The surface this nanobody covers is a patch of leucine, phenylalanine and proline side chains, supplied by strands, loops and neighboring helices and edged with polar and charged residues. It belongs to the glycerol uptake operon antiterminator regulatory protein from Bacillota.

Target sequence: MATDFFPNHVTIPSVRDLRHFQIALQSDAPVILLSDVHIGNLKSLTQKCHEAKKKVIVHVDLIGGLNKDQMGIKLLKDLFQVDGLISPSAKIVNRAKNVGLIGIHRFFLLDSRSLENGLKGLEMSDLDAIEILPGPFAKQFVNQFRAVKNVPILAGGFIDSAEVVHELFAAGINGVTTSKRELWNIRDNKIR

Starting nanobody: QVQLVETGGGLVQPGGSLRLSCTASGFTVGKSSMNWVRQAPGKGLEWLSGILAIGNLIYYADSVKGRFTISRDNAKNTLYLQMNSLQPDDTAVYFCAKMEVTYDDDEGFKIMKVYWGQGTQVTVSS

Structure prediction before any mutation:
Amino acid sequence: MATDFFPNHVTIPSVRDLRHFQIALQSDAPVILLSDVHIGNLKSLTQKCHEAKKKVIVHVDLIGGLNKDQMGIKLLKDLFQVDGLISPSAKIVNRAKNVGLIGIHRFFLLDSRSLENGLKGLEMSDLDAIEILPGPFAKQFVNQFRAVKNVPILAGGFIDSAEVVHELFAAGINGVTTSKRELWNIRDNKIR
Amino acid sequence: QVQLVETGGGLVQPGGSLRLSCTASGFTVGKSSMNWVRQAPGKGLEWLSGILAIGNLIYYADSVKGRFTISRDNAKNTLYLQMNSLQPDDTAVYFCAKMEVTYDDDEGFKIMKVYWGQGTQVTVSS
Repeated sequence: MATDFFPNHVTIPSVRDLRHFQIALQSDAPVILLSDVHIGNLKSLTQKCHEAKKKVIVHVDLIGGLNKDQMGIKLLKDLFQVDGLISPSAKIVNRAKNVGLIGIHRFFLLDSRSLENGLKGLEMSDLDAIEILPGPFAKQFVNQFRAVKNVPILAGGFIDSAEVVHELFAAGINGVTTSKRELWNIRDNKIR
Repeated sequence: QVQLVETGGGLVQPGGSLRLSCTASGFTVGKSSMNWVRQAPGKGLEWLSGILAIGNLIYYADSVKGRFTISRDNAKNTLYLQMNSLQPDDTAVYFCAKMEVTYDDDEGFKIMKVYWGQGTQVTVSS
């Protein structure tokens, strides 16, 4: 399931400014991450992504006007027709899985408590993929996370060059989320 | 109140060296994830190096690896960037940055927040 979303070595446009939405649709990426959306526009944006043969992931905590309880997550599936969500909350990821959404657990790895809590939460989670922030540091944690769950690992945040993207792929990261448009059109290697 | 003050910038010839300092108040540098970031004229931000609080793990961007060294002095609550073999394309404003998670444990809402200093200018020119 998640491996169908995250084929080996993928760059995922993270659209934080809707002025760049059309550029993201024109990219080679099979998946788009929407972060600047609300209940008034999400359905229309999702439909445009699907018309362009793109899957849609949302950062659930940034959706204006949506409660993240069981019903709110069900609406993401049934009304808004998104394909999945990213959340730093294991509870929200589990709710997504329960309604048939792809669930991606985002981990902020800034100190040892965050790492310990992340690994413990991962043992107890039902999820499809992991996203590690800050992105450049993700390669140092791949083996620890994969030892607990063998799922696709994404890196996000603070990734500003194709060279960093290549380093992450070489270290076993399956995909990169980035809002930097220059990285959406990398075409000269296997990250396409 | 979190405050970051960068010093040590200036004009230097190609091949030269500078040491940047970032003095912090309102938090403990040694317990925080700290970074150096630069912005060249008319360009976006480039994340150069960081120290995570986890095990003092250090990252360098390939553009500066081998030339720049990040360090900190916990007694002085200060972060450093030693910059060697400087070239004209290292010309930029250099920022010290603190990263943290802002969240509500009960609701699970979390974001990464970045606190910035005001920056120090580094100019590499013959």

Every structure and effect described here comes from a computed prediction, not from measurement. Residues are numbered sequentially along each chain, without an antibody numbering scheme. Changes are always to the binder, and each design is built on and compared with the parent, the best design so far.

## Design 1

Q: In CDR2, L57 rests against target Q140 and F141, while E100 in CDR3 grazes target L110. What do L57V and E100L do?

A: Predicted binding is greatly reduced, and the model finds no reliable placement for the binder. Valine may lack the reach of leucine, but either change could be responsible.

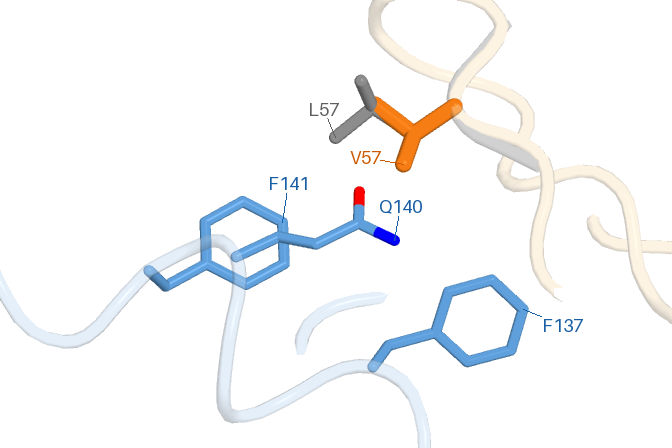
L57V is overlaid on the parent's pose near target F137, Q140 and F141, with the old side chain gray, the new one orange and target residues blue. Dashes in these pictures mark polar contacts in a single prediction; some don't hold up in repeat predictions, and the text doesn't count them.

## Design 2

Q: Binder I51 brushes target F137, and A53 makes a backbone hydrogen bond with target L110 while touching D111. How do I51V and A53I fare?

A: This design is predicted to bind more weakly. The pose shifts, V51 has no steady contact, and I53 loses the hydrogen bond. A branched side chain at 53 may hold the two backbones apart.

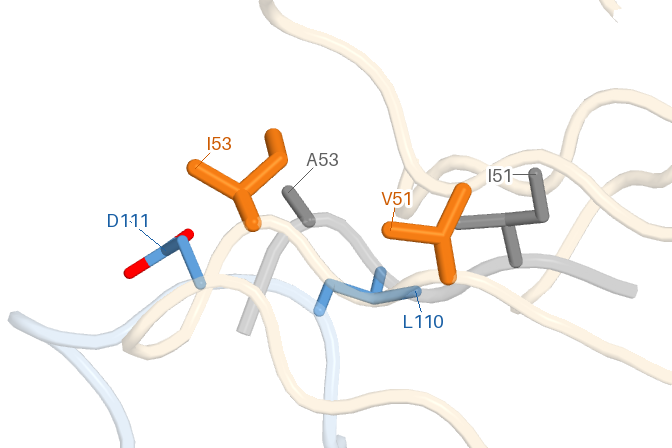
A53I and I51V are shown with target L110 and D111.

## Design 3

Q: In CDR1, S33 touches target L110 and hydrogen bonds to its backbone, while binder L57 meets target Q140 and F141. What follows from S33L and L57G?

A: The nanobody is far less likely to bind, by the model, and no dependable pose emerges. Leucine lacks serine's hydroxyl and glycine has no side chain to pack, so both changes plausibly cost something.

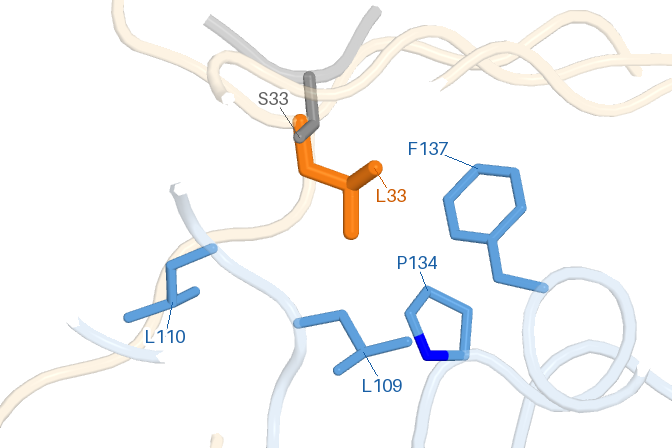
S33L is shown with target L109, L110, P134 and F137.

## Design 4

Q: In CDR3, K110 lies against target P88 and F108, and I111 has no steady target contact. What about K110Q with I111T?

A: The pair is computed to be unfavorable. In a shifted pose, Q110 only skims target P88, R106, F107, F108 and S114, and T111 stays out of contact. In this setting, glutamine seems to gain no firm interaction to replace the lysine's packing.

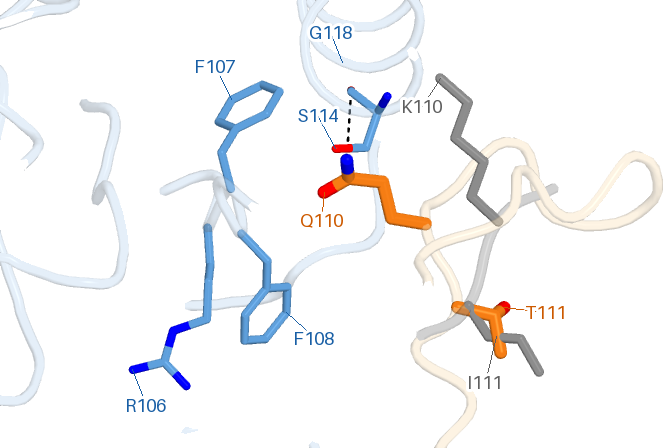
K110Q and I111T appear near target F107, F108 and S114, with the parent overlaid on the new pose.

## Design 5

Q: Binder G50 is just within reach of target F137, and M99 in CDR3 sits among target L110, P134 and F158. What happens with G50Y and M99V?

A: The result is expected to be a much weaker binder, with no trustworthy pose. Tyrosine may crowd the interface, or valine may fall short of the hydrophobic patch that methionine reaches.

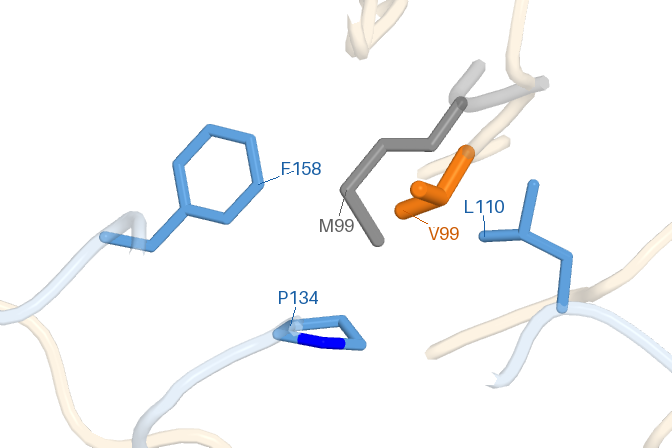
M99V is shown with target L110, P134 and F158.

## Design 6

Q: What does M99F do alone, replacing the same methionine against target L110, P134 and F158?

A: Predicted binding is sharply reduced. The model cannot settle on a pose, so no new contacts can be read. Hydrophobicity is apparently not enough: the site may need a flexible, unbranched chain.

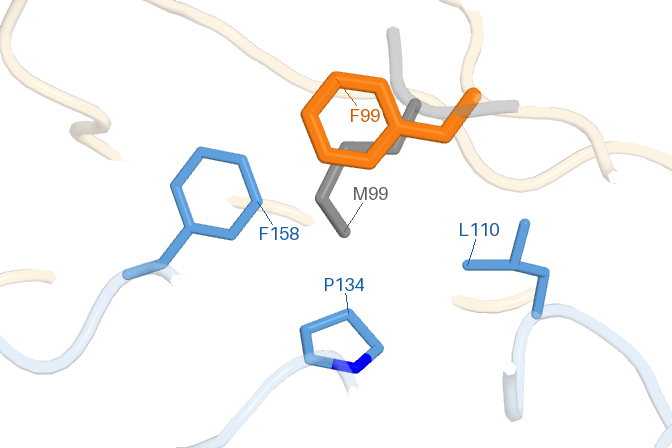
M99F is shown with target L110, P134 and F158.

## Design 7

Q: In CDR3, F109 leans on target D61 and L62. What is the effect of F109H?

A: The design is less likely to bind, by the model. H109 finds no steady partner, and neighboring K110 comes away from target F108. The smaller, more polar ring probably gives up packing without forming a bond in return.

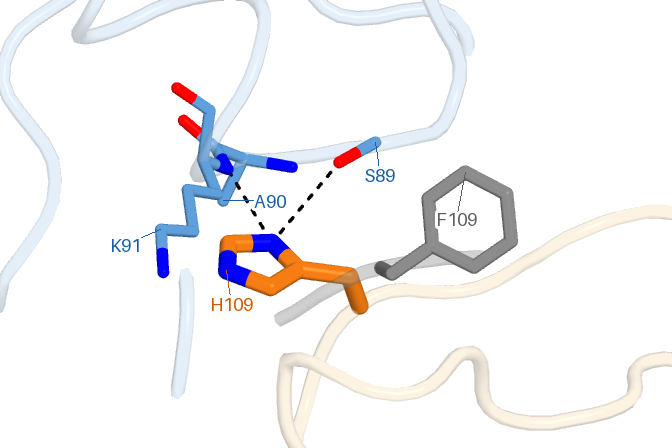
F109H appears near target S89, A90 and K91, with the parent overlaid on the new pose.

## Design 8

Q: Binder S33 bonds to the backbone of target L110, and M99 touches that leucine along with target P134 and F158. How does S33L fare with M99K?

A: The combination is computed to be highly unfavorable, and its pose is uncertain. Lysine would bring a charge into a hydrophobic patch, though losing the serine hydroxyl could also explain the result.

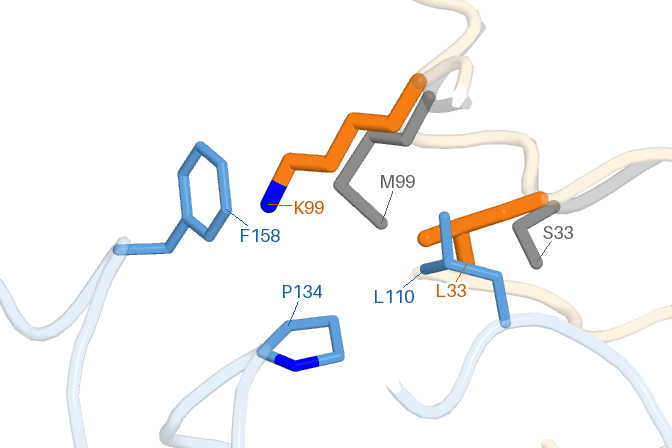
M99K and S33L are overlaid on the parent's pose beside target L110, P134 and F158.

## Design 9

Q: Binder F109 contacts target D61 and L62, and K110 contacts target P88 and F108. What do F109S and K110Q do together?

A: This design is predicted to bind more tightly and becomes the parent. The pose shifts, and S109 hydrogen bonds to the backbone of target P88 while touching S89. Q110 lies against target F107 and F108 and hydrogen bonds to N117 and the backbones of F108 and S114. Since K110Q also appears in design 4, its value seems to depend on its neighbors; a small serine may let the loop settle where glutamine can bond.

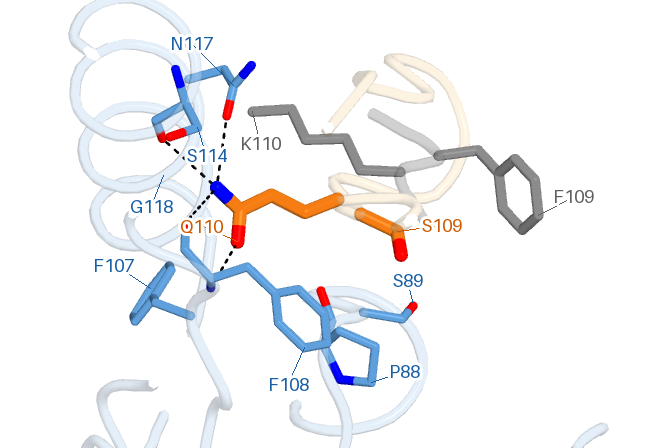
F109S and K110Q appear with target P88, S89, F108, S114 and N117, the earlier parent overlaid on the new pose.

## Design 10

Q: Binder I111 still has no steady contact with the target. What does I111T do alone?

A: Predicted binding is improved, and this becomes the parent. T111 makes no steady contact either, but Q110 gains a backbone hydrogen bond with target P88. The effect may be indirect, through the shape of the loop.

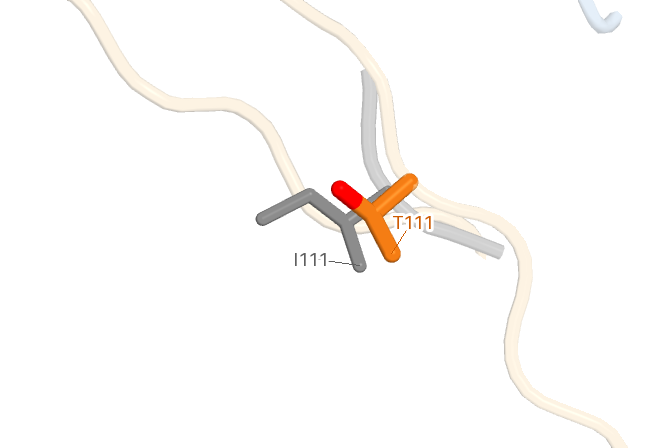
I111T is shown with no target residue near enough to draw.

## Design 11

Q: Binder I58 grazes target F137, while E107 hydrogen bonds with target S89, A90 and K91, mostly through its backbone. What comes of I58V and E107K?

A: The design is predicted to bind much more weakly. V58 keeps the light contact, but K107 only brushes target A90, and binder D106 loses its bond to target K91. A positive charge near that lysine may push the loop away.

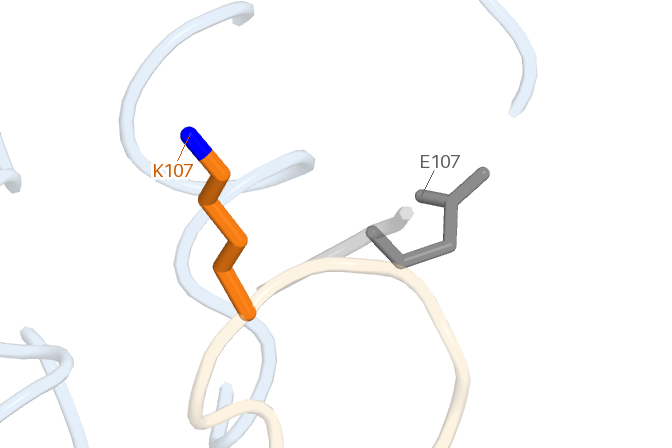
E107K is shown with the parent overlaid on the new pose and no target residue near enough to draw.

## Design 12

Q: Binder D105 forms a salt bridge with target K120, and Q110 bonds to the backbones of target P88, F108 and S114. How do D105T and Q110W fare?

A: A far weaker binder is expected. T105 loses the salt bridge. W110 packs broadly and keeps the backbone bond with target P88, but loses those to F108 and S114. Added bulk seems a poor substitute for these polar links, though the two changes cannot be separated.

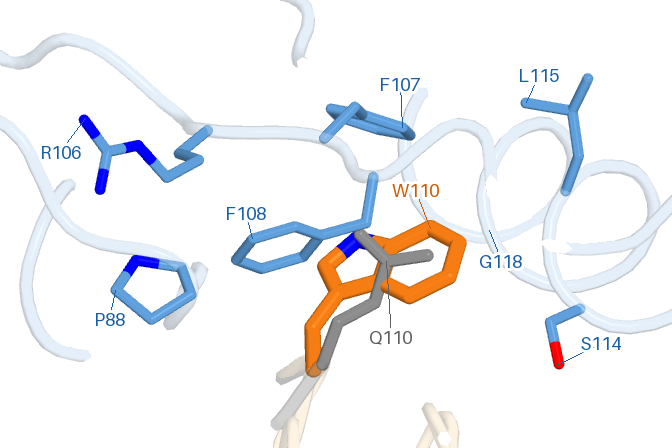
Q110W is shown with target P88, F107, F108, S114 and G118.

## Design 13

Q: Binder L57 now touches target F137, and Y103 lies along target N117, K120 and G121, bonding to the glycine's backbone. What about L57F with Y103L?

A: These changes are computed to be strongly unfavorable. F57 reaches target P136, F137 and Q140, but L103 retains only target N117, and the salt bridge from binder D105 disappears. The tyrosine may brace CDR3 against this helix, although F57 could share the blame.

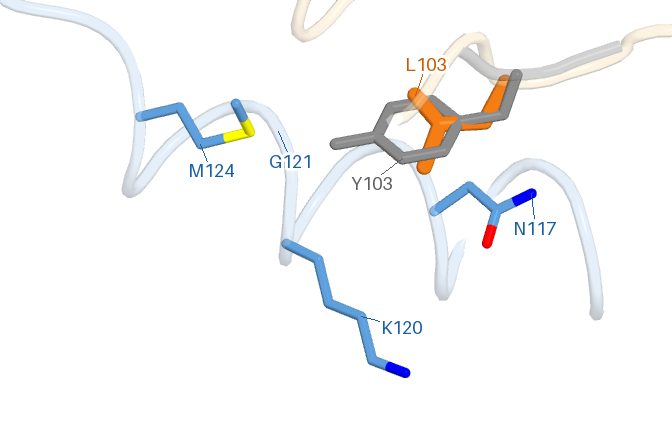
Y103L is shown with target N117, K120, G121 and M124.

## Design 14

Q: Binder L52 sits on target P134 and F137, and G108 shares a backbone hydrogen bond with target A90. What do L52Y and G108D bring?

A: The design is expected to be a stronger binder and becomes the parent. Y52 adds contact with target L110, while D108 keeps the backbone bond and rests against target K91. Wider hydrophobic coverage, an acid beside a lysine, or both may outweigh two backbone bonds lost elsewhere in CDR3.

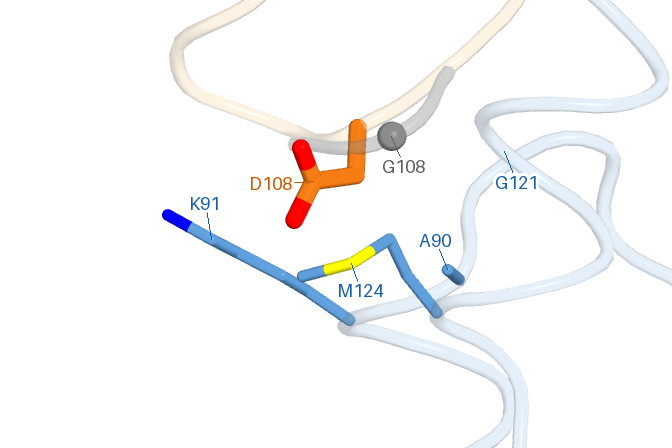
G108D is shown with target A90, K91, G121 and M124.

## Design 15

Q: Binder Y52 covers target L110, P134 and F137. I54 touches target L109, L110, D111 and F141, with a backbone bond to L110. What follows from Y52K and I54F?

A: By the model, binding is much less likely. K52 loses target P134, and although F54 adds target S112 and L115, binder positions 33, 53 and 54 all lose their bonds to the backbone of target L110. The larger ring may pry that segment away, or lysine may suit the nonpolar patch poorly.

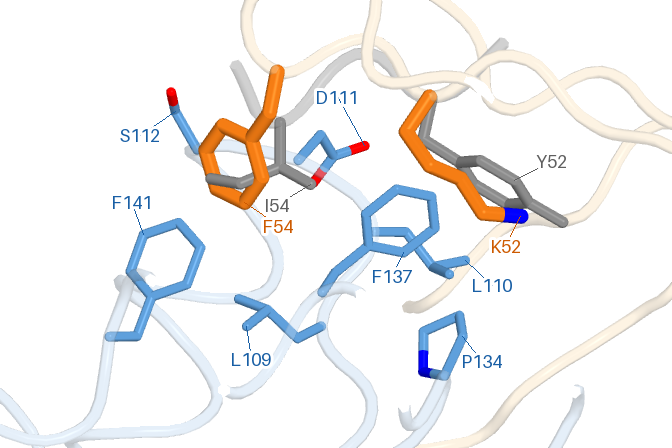
I54F and Y52K are shown with target L110, D111, P134, F137 and F141.

## Design 16

Q: With binder Y52 against target L110, P134 and F137, what does Y52I do alone?

A: Predicted binding is reduced. I52 touches the same three residues, so the contacts alone do not explain the difference. A flat aromatic ring may simply fit them more closely.

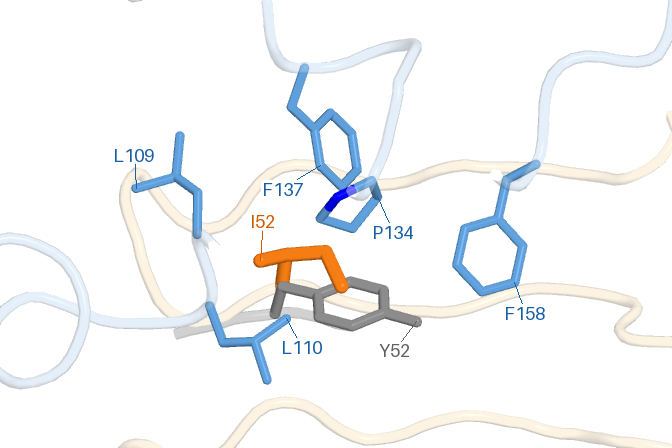
Y52I is shown with target L110, P134, F137 and F158.

## What the predictions favor

The best design overall is design 14, which carries L52Y, G108D, F109S, K110Q and I111T. It has a confidently modelled interface and is predicted to bind far more tightly than the start.

Final sequence: QVQLVETGGGLVQPGGSLRLSCTASGFTVGKSSMNWVRQAPGKGLEWLSGIYAIGNLIYYADSVKGRFTISRDNAKNTLYLQMNSLQPDDTAVYFCAKMEVTYDDDEDSQTMKVYWGQGTQVTVSS

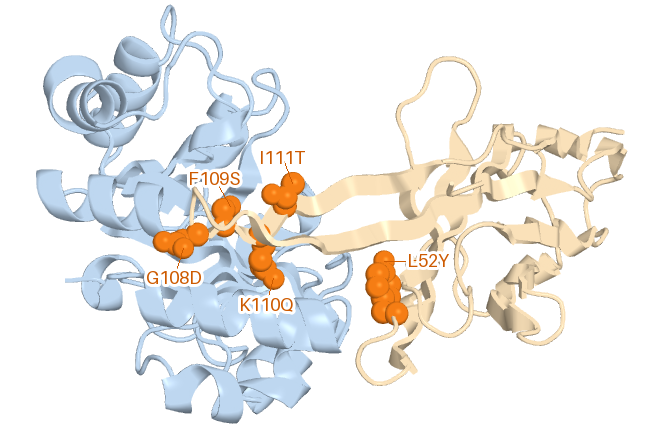
The final complex shows the target in pale blue, the binder in pale orange and the side chains that differ from the start as orange spheres.

Over the target's hydrophobic center, around F108, L110, P134 and F137, the predictions favor tyrosine over isoleucine at binder position 52 and flexible methionine at 99. They also favor keeping binder S33, A53 and I54, which hydrogen bond to the backbone of target L110.

At the rim they favor a polar CDR3: small S109 together with hydrogen-bonding Q110, threonine at 111, Y103 along the helix, and acidic residues at 105, 107 and 108 near target K120 and K91. Many of these preferences rest on paired changes and remain tentative.

The predictions argue against added bulk at binder positions 33, 50, 53 and 54, against lysine at 52, 99 or 107, and against trading hydrogen bonds for a larger side chain that merely touches more of the target.